Interviewer: The target is the STAS domain protein from Piscirickettsia salmonis.

Target sequence: MVMQQQCFDQAEHQAELAKSESTTGFALKGEISFKTVNGLWQQSLVLFADMSGEAGDDLQVDLAQVTLLDSAGLGLLVAWKKWAQARQLVVCYRAAPTSVKTLAVVNRVSLILAL

Starting minibinder: SLSEKEIEEIVEEAVERVEEAAKKYPPESPEFFEKLKEIIKEFMRRAREGMEEFFKKVREKLRDLPDVIEEFQLAFADVILEEAENQ

The two are predicted to dock like this:
């Protein structure tokens, strides 16, 4: 089906934030970088707003499918922690690839992110 | 895009300004944080697509100042998200 190929090209295959079917949380996928964090932030404003009706719950964000994350990507993870704290929610990151954990260490945000 | 030499020059200038600010303000102070954001905004324009390389090199030169590195990453996050909100 040519339509599926066209969607992939237009979607760039760069990044996605999606509600997880296997958990009560979300999954972050793809390249989380300078190119994608703005779009991911906008997606999260919609997706996390649906969770706000369950205040006091943890937001689970699975990182297993992150293929690349740079310093802007770390910035996004920090910003979600701050956003949640202001709303009395807790964001928990799970299954971070080794590369993400290493970058958090070198940027001194491992404790903040609880990776 | 910038050459490696041009990135190094921008990095050295940025590190010097960060170190000057660190002499005036404690690393966790709001004043230092706002100064870092000002520095980052200026150098984001100058580094363009080289921003990740820029930040890697700045982090390396500040390796003996871990509290500054943390604040730099936090300030960087704020600047990026502020630009996203201005879309």
């Amino acid at each position: 089906m040519v339509m599926q190929q066209q969607c992939f090209d237009q979607a760039e295959h760069q990044a996605e934030l999606a509600k997880s079917e296997s958990t009560t949380g979300f999954a972050l996928k793809g390249e989380i970088s300078f190119k994608t964090v703005n779009g991911l932030w906008q997606q999260s404003l919609v997706l996390f707003a649906d969770m706000s009706g369950e205040a006091g719950d943890d937001l689970q964000v699975d990182l297993a499918q992150v293929t690349l994350l740079d310093s802007a990507g770390l910035g996004l993870l920090v910003a979600w922690k701050k956003w949640a704290q202001a709303r009395q929610l807790v964001v928990c990151y799970r299954a971070a690839p080794t590369s993400v954990k290493t970058l958090a260490v070198v940027n001194r945000v491992s404790l903040i992110l609880a990776l | 895009s910038l050459s490696e030499k041009e990135i190094e020059e921008i990095v050295e200038e940025a590190v010097e300004r960060v170190e000057e600010a660190a002499k005036k303000y404690p690393p966790e102070s709001p004043e230092f944080f706002e100064k870092l954001k000002e520095i980052i905004k200026e150098f984001m324009r100058r580094a363009r697509e080289g921003m990740e390389e820029f930040f890697k090199k700045v982090r390396e030169k500040l390796r003996d100042l871990p509290d500054v590195i943390e604040e730099f990453q936090l300030a960087f996050a704020d600047v990026i998200l502020e630009e996203a909100e201005n879309q």

Designer: All structures and binding effects here are computed, not measured, and may be mistaken.

Interviewer: The first step changes the binder's Ile69 to Gly, Phe76 to Asn and Ile80 to Val. What happens?

Designer: It scores far below the start, which remains the template, the best design so far. In helix 4, Ile69 lies against target Asn107 and Arg108, Phe76 against Phe34 and Ser71, and Ile80 against Ala72. The variant has no reliable placement, perhaps because all three mutations remove hydrophobic surface.

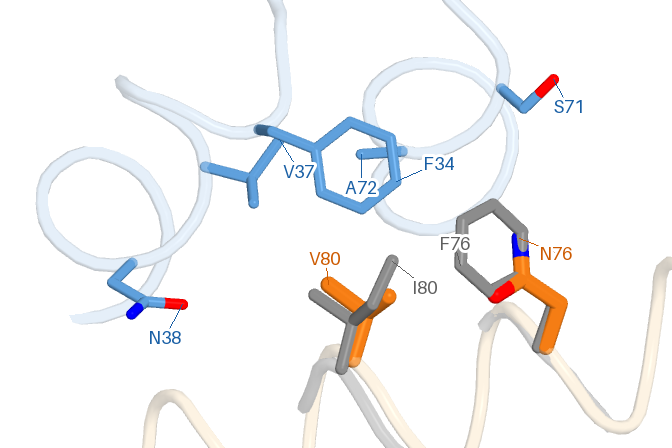
Ile80 to Val and Phe76 to Asn, overlaid on the earlier pose near target Phe34 and Ala72, with old side chains gray, new ones orange and target residues blue. Dashes in these pictures mark polar contacts in a single prediction; the discussion ignores those that don't recur across predictions.

Interviewer: What about Arg59 to Tyr with Gln73 to Leu?

Designer: The pair is predicted to be very harmful. Arg59, in helix 3, hydrogen-bonds to target Asn107, and Gln73, in helix 4, to the backbone of target Ser71. Both polar partners are replaced, but without a trustworthy model of the complex, neither can be singled out.

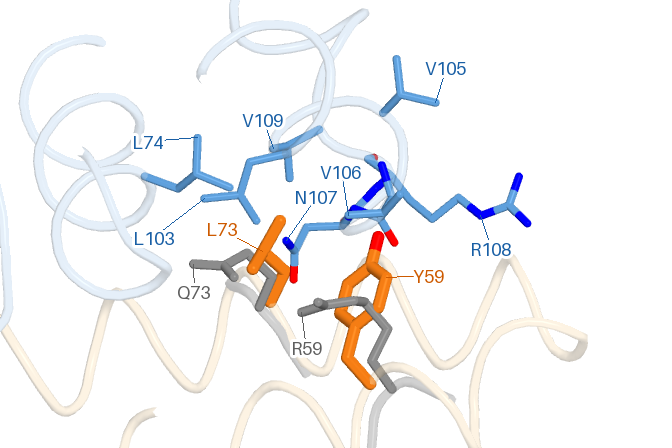
Gln73 to Leu and Arg59 to Tyr, overlaid on the template's pose near target Val106 and Asn107.

Interviewer: And Arg63 to Ala, Ile69 to Arg and Phe76 to Leu?

Designer: These are expected to hurt badly, and the docking becomes uncertain. Arg63 sits in a loop with no steady target contact. Arginine at 69 would bring positive charge beside target Arg108, and leucine at 76 removes the ring beside target Phe34; either could contribute.

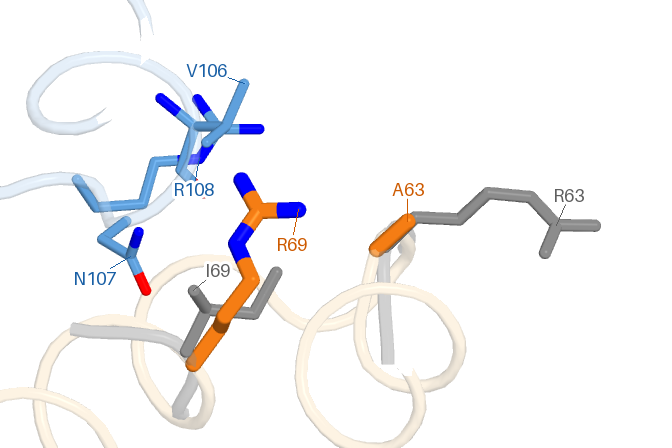
Ile69 to Arg and Arg63 to Ala, superimposed on the template's pose near target Asn107 and Arg108.

Interviewer: How do Ile69 to Trp and Ala77 to Ser fare?

Designer: The modelled interface deteriorates. Trp69 adds a hydrogen bond to the backbone of target Asn107. In helix 4, Ala77 rests on target Gly75, whereas serine bonds to the backbone of Gly75 and Ala79. However, binder Pro66 and Glu70 lose target Arg108, so lost packing may outweigh the new bonds.

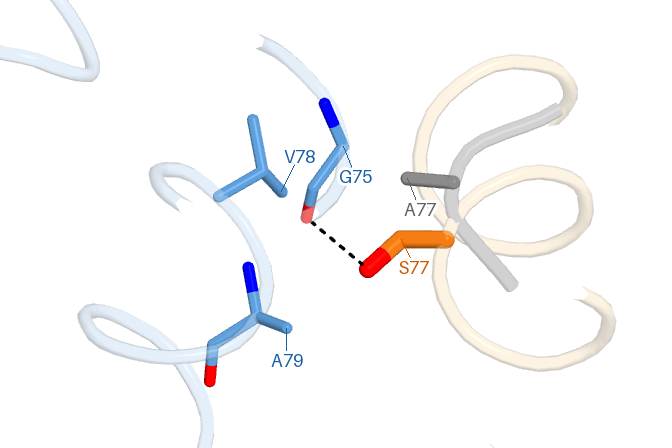
Ala77 to Ser, with target Gly75, Val78 and Ala79.

Interviewer: Next come Pro66 to Glu, Leu74 to Tyr and Ala84 to Leu.

Designer: They are predicted to be strongly deleterious. Along helix 4, Pro66 meets target Arg108, binder Leu74 meets target Ile112, and Ala84 just grazes target Asn38 and Gln42. The larger side chains may not fit, though no dependable arrangement emerges to show it.

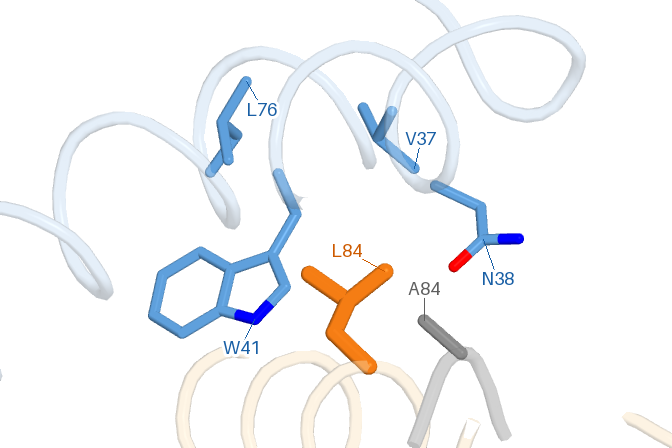
Ala84 to Leu, beside target Asn38 and Trp41.

Interviewer: What of Phe76 to Val, Ala77 to Phe and Ala84 to Thr?

Designer: That scores below the template. Phe77 reaches beyond target Gly75 to Val37, Trp41, Leu76 and Ala79, and Thr84 meets target Asn38, but Val76 only brushes target Ser71. The binder shifts, losing packing on target Val106, Asn107 and Arg108. Added bulk at one end may pry the other loose.

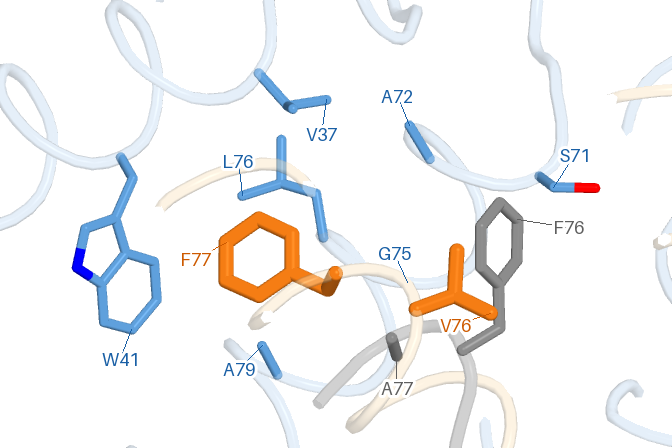
Ala77 to Phe and Phe76 to Val, with target Trp41, Ser71 and Gly75.

Interviewer: And Glu70 to Gln with Leu81 to Glu?

Designer: The modelled interface improves greatly, and this becomes the template. Both sit in helix 4. Gln70 still lies against target Arg108 and adds a hydrogen bond to its backbone, which an amide can donate and a carboxylate cannot. Leu81 touches target Trp41 and Ala79; Glu81 keeps Trp41 and forms a salt bridge with target Lys82. Either gain could be responsible.

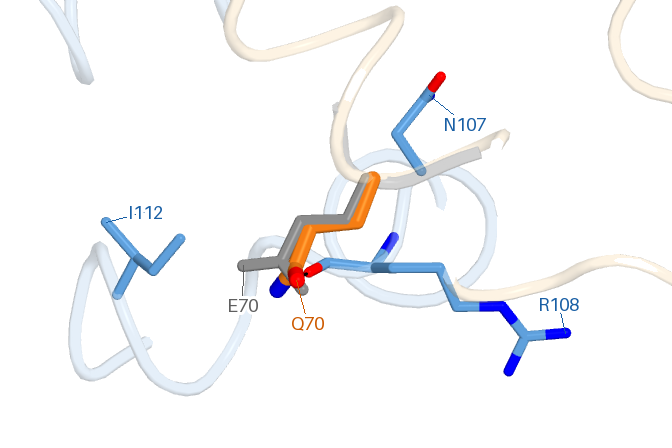
Glu70 to Gln, with target Asn107, Arg108 and Ile112.

Interviewer: What follows from Glu52 to Asp, Ile69 to Leu and Glu81 to Gln?

Designer: They are expected to hurt severely, leaving no convincing fit. Glu52, in helix 3, hydrogen-bonds to the side chain and backbone of target Ser71, which the shorter aspartate may not reach. Gln81 lacks the charge for target Lys82, and Leu69 alters the shape facing target Asn107. Even conservative mutations can be costly together.

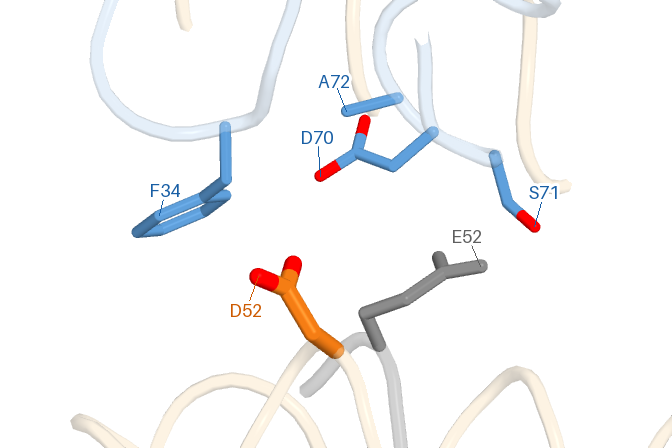
Glu52 to Asp, overlaid on the template's pose near target Asp70 and Ser71.

Interviewer: How about the binder's Leu74 to Met and Ala84 to Leu?

Designer: This scores far below the template. Met74 keeps target Ile112 and adds Val78. Leu84 still touches target Asn38 and Trp41, but the backbone hydrogen bond from Ala84 to target Gln42 disappears. Binder Ile80 also loses target Ala72, and Glu81 loses Trp41, suggesting that leucine crowds this end of the helix.

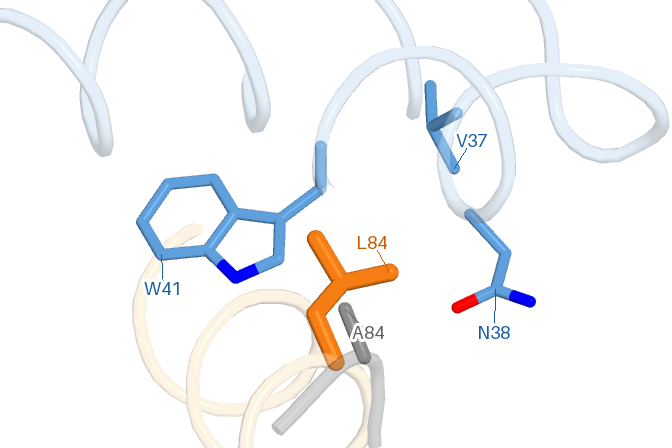
Ala84 to Leu, with target Val37, Asn38 and Trp41.

Interviewer: Then Arg59 to Met, Arg63 to Tyr and Pro66 to Gln?

Designer: The set is predicted to be highly harmful, with the binder's position unresolved. Methionine cannot reproduce arginine's hydrogen bond to target Asn107, and Gln66 replaces the ring resting on target Arg108. These seem likelier causes than losing Arg63, which has no stable partner on the target.

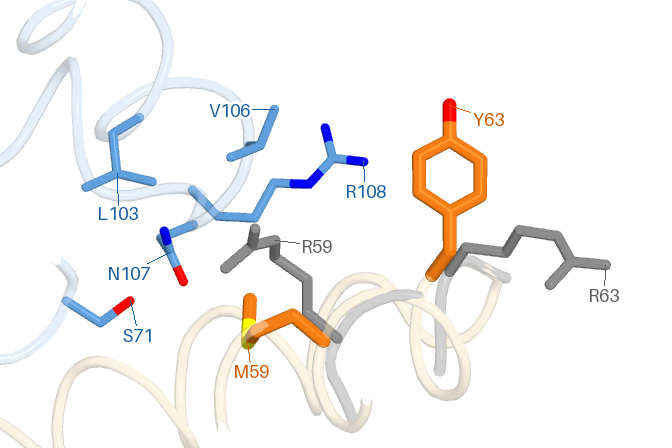
Arg59 to Met and Arg63 to Tyr, superimposed on the template's pose near target Val106 and Asn107.

Interviewer: What do Lys24 to Glu, Arg59 to Glu and Gln73 to Leu do?

Designer: They are predicted to be deleterious. Position 24, in helix 1, has no steady target contact either way. Glu59 trades the bond to target Asn107 for a salt bridge with Arg108. Leu73 gives up the bond to target Ser71 and adds packing on Val78. The new contacts apparently fail to repay the losses.

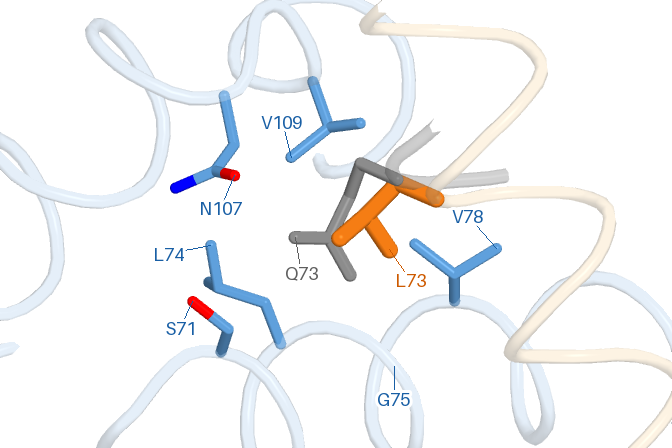
Gln73 to Leu, with target Ser71, Leu74, Val78 and Val109.

Interviewer: And Asp67 to Glu, Gln73 to Leu and Ile80 to Leu?

Designer: This scores above the template and replaces it. Position 67, in helix 4, makes no lasting target contact. Leu73 loses the bond to target Ser71 but sits against target Leu74 and Val109, hydrophobic partners suited to leucine. Position 80 keeps target Val37 and exchanges Ala72 and Gly75 for Leu76. No mutation is isolated, but both earlier Leu73 variants also replace Arg59, which may explain their poorer results.

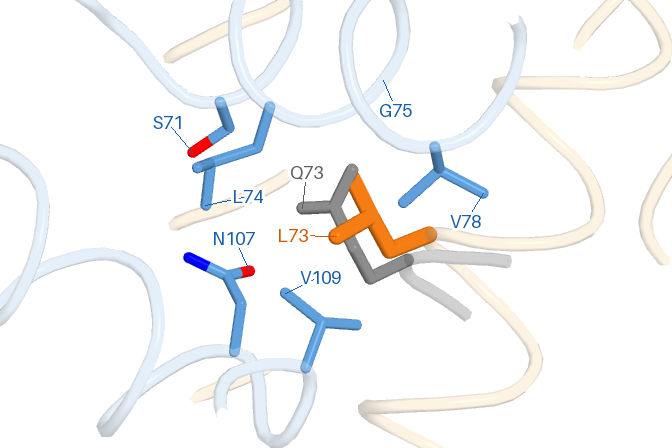
Gln73 to Leu, beside target Leu74, Asn107 and Val109.

Interviewer: What happens with Phe76 to Ile and Ala84 to Tyr?

Designer: They are expected to hurt greatly, and no clear binding mode remains. Phe76 now covers target Ala72 and Gly75, a surface of small residues that may suit a flat ring better than branched isoleucine. Ala84 sits against target Trp41, where tyrosine may lack room.

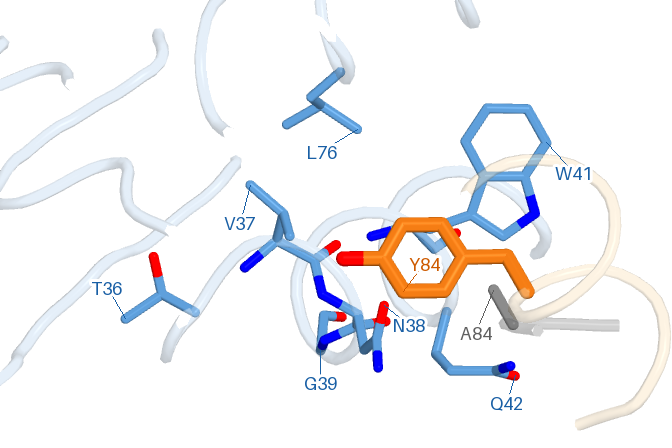
Ala84 to Tyr, overlaid on the template's pose near target Trp41 and Gln42.

Interviewer: And Phe76 to Thr with Ala77 to Phe?

Designer: The variant scores far below the template and cannot be placed reliably. Ala77 nestles among target Gly75, Val78 and Ala79. A ring there probably holds the helices apart, while threonine at 76 offers less surface to target Ala72 and Gly75.

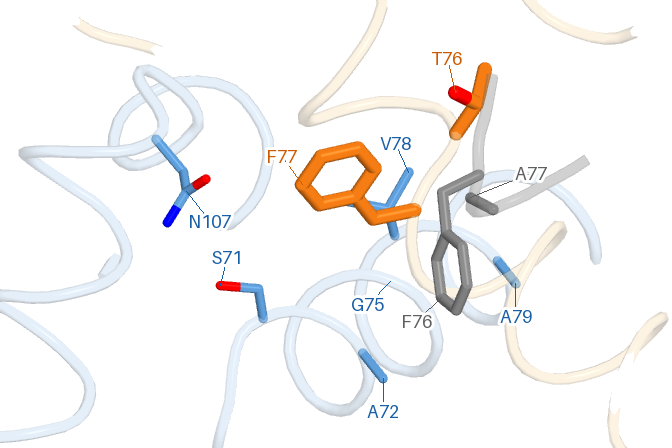
Ala77 to Phe and Phe76 to Thr, superimposed on the template's pose near target Ala72, Gly75 and Ala79.

Interviewer: How do Arg59 to Tyr and Leu73 to His compare?

Designer: The modelled interface deteriorates sharply. Tyr59 keeps target Val106 but loses arginine's hydrogen bonds to Ser71 and Asn107. His73 touches target Asn107 and Val109 but leaves target Leu74, and binder Ala77 loses Gly75. Both polar and hydrophobic losses plausibly matter.

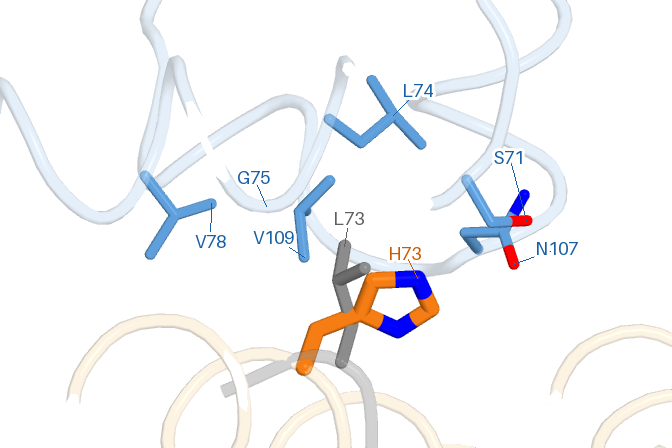
Leu73 to His, with target Leu74, Asn107 and Val109.

Interviewer: What about the binder's Glu52 to Arg and Leu74 to Ala?

Designer: They are predicted to be very deleterious, with no credible complex. Glu52 lies near the like-charged target Asp70, so reversing its charge looks attractive, but that removes the carboxylate bonding to target Ser71. Alanine may also be too short to reach target Ile112.

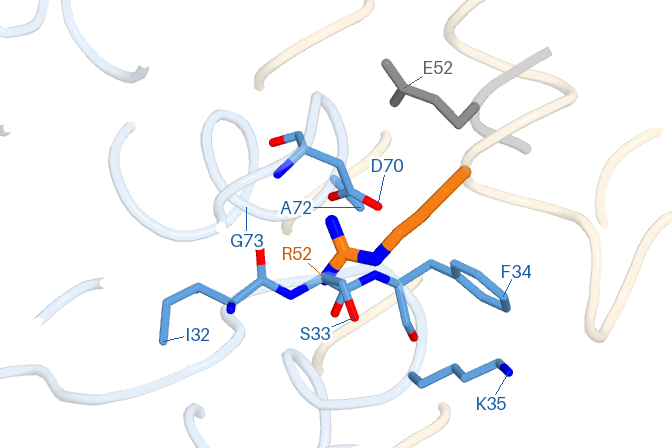
Glu52 to Arg, overlaid on the template's pose near target Phe34 and Asp70.

Interviewer: And Pro66 to Asp, Leu73 to Trp and Leu74 to Met?

Designer: This step is expected to hurt. Asp66 turns packing on target Arg108 into a salt bridge, Trp73 adds target Ser71, Gly75 and Asn107, and Met74 moves from target Ile112 to Lys82. Yet binder Arg59 loses its bond to Ser71, Ile69 loses Asn107 and Ala77 loses Gly75. Tryptophan may be displacing its neighbours.

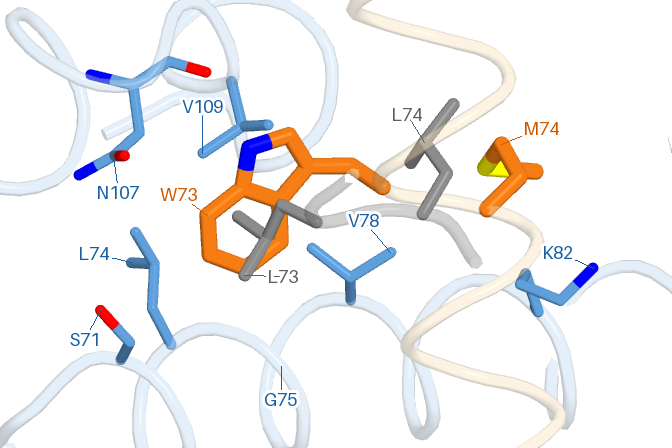
Binder Leu73 to Trp and Leu74 to Met, with target Ser71, Gly75 and Lys82.

Interviewer: What do Arg48 to Leu and Gln70 to Lys do?

Designer: Together they are predicted to be roughly neutral, so the template stays. Loop position 48 touches target Phe34 with either side chain. Lys70 keeps target Arg108 and Ile112 but loses the backbone hydrogen bond, while binder Glu52 gains packing on target Asp70. That bond may be dispensable, or its loss offset.

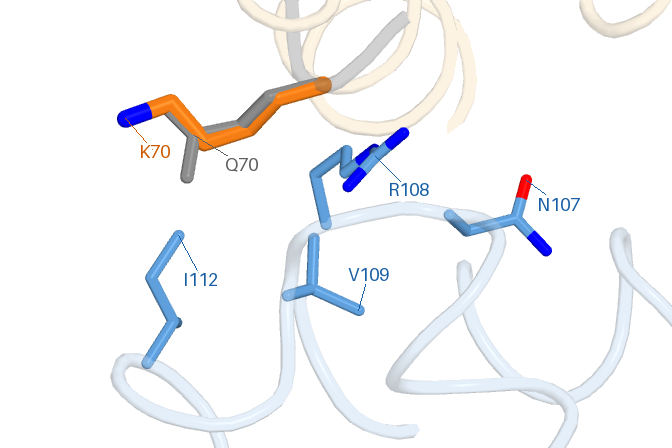
Gln70 to Lys, with target Arg108 and Ile112.

Interviewer: Which design is best overall?

Designer: The template from step twelve, which scores far above the start and has a confidently predicted interface. It carries Asp67 to Glu, Glu70 to Gln, Gln73 to Leu, Ile80 to Leu and Leu81 to Glu.

Final sequence: SLSEKEIEEIVEEAVERVEEAAKKYPPESPEFFEKLKEIIKEFMRRAREGMEEFFKKVREKLRDLPEVIQEFLLAFADVLEEEAENQ

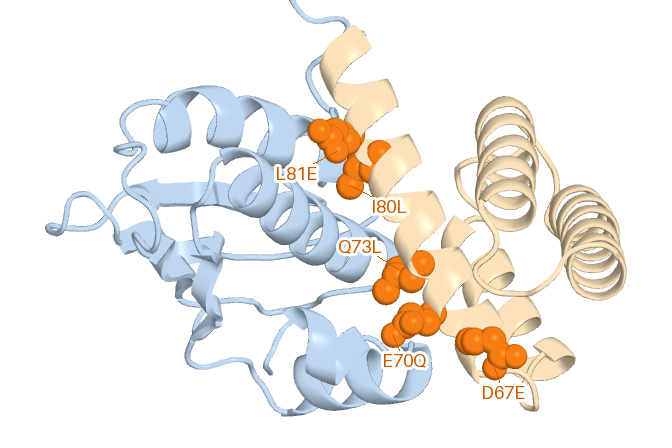
The final complex, with the target pale blue, the binder pale orange and side chains that differ from the start as orange spheres.

Interviewer: So what does this target want from a binder?

Designer: The predictions favor a closely fitted hydrophobic face on helix 4: Leu73 against target Leu74 and Val109, binder Leu74 against Ile112, the Phe76 ring over Ala72 and Gly75, and Leu80 against Val37 and Leu76. Small alanines at 77 and 84 appear to let that face sit close.

Around it, they favor binder Glu52 and Arg59 hydrogen-bonding to target Ser71, with Arg59 also bonding to Asn107, and binder Pro66, Ile69 and Gln70 lining target Arg108. Binder Asp78 supplies the negative charge for target Lys82. Glu81 rests on target Trp41, without its earlier salt bridge in the final model.

They disfavor variants that add bulk at 77 or 84, remove the ring at 76, replace Glu52, Arg59 or Ile69, or put histidine or tryptophan at 73. Every step combines mutations, so these preferences are inferences, but new contacts seldom appear to pay when they dislodge existing ones.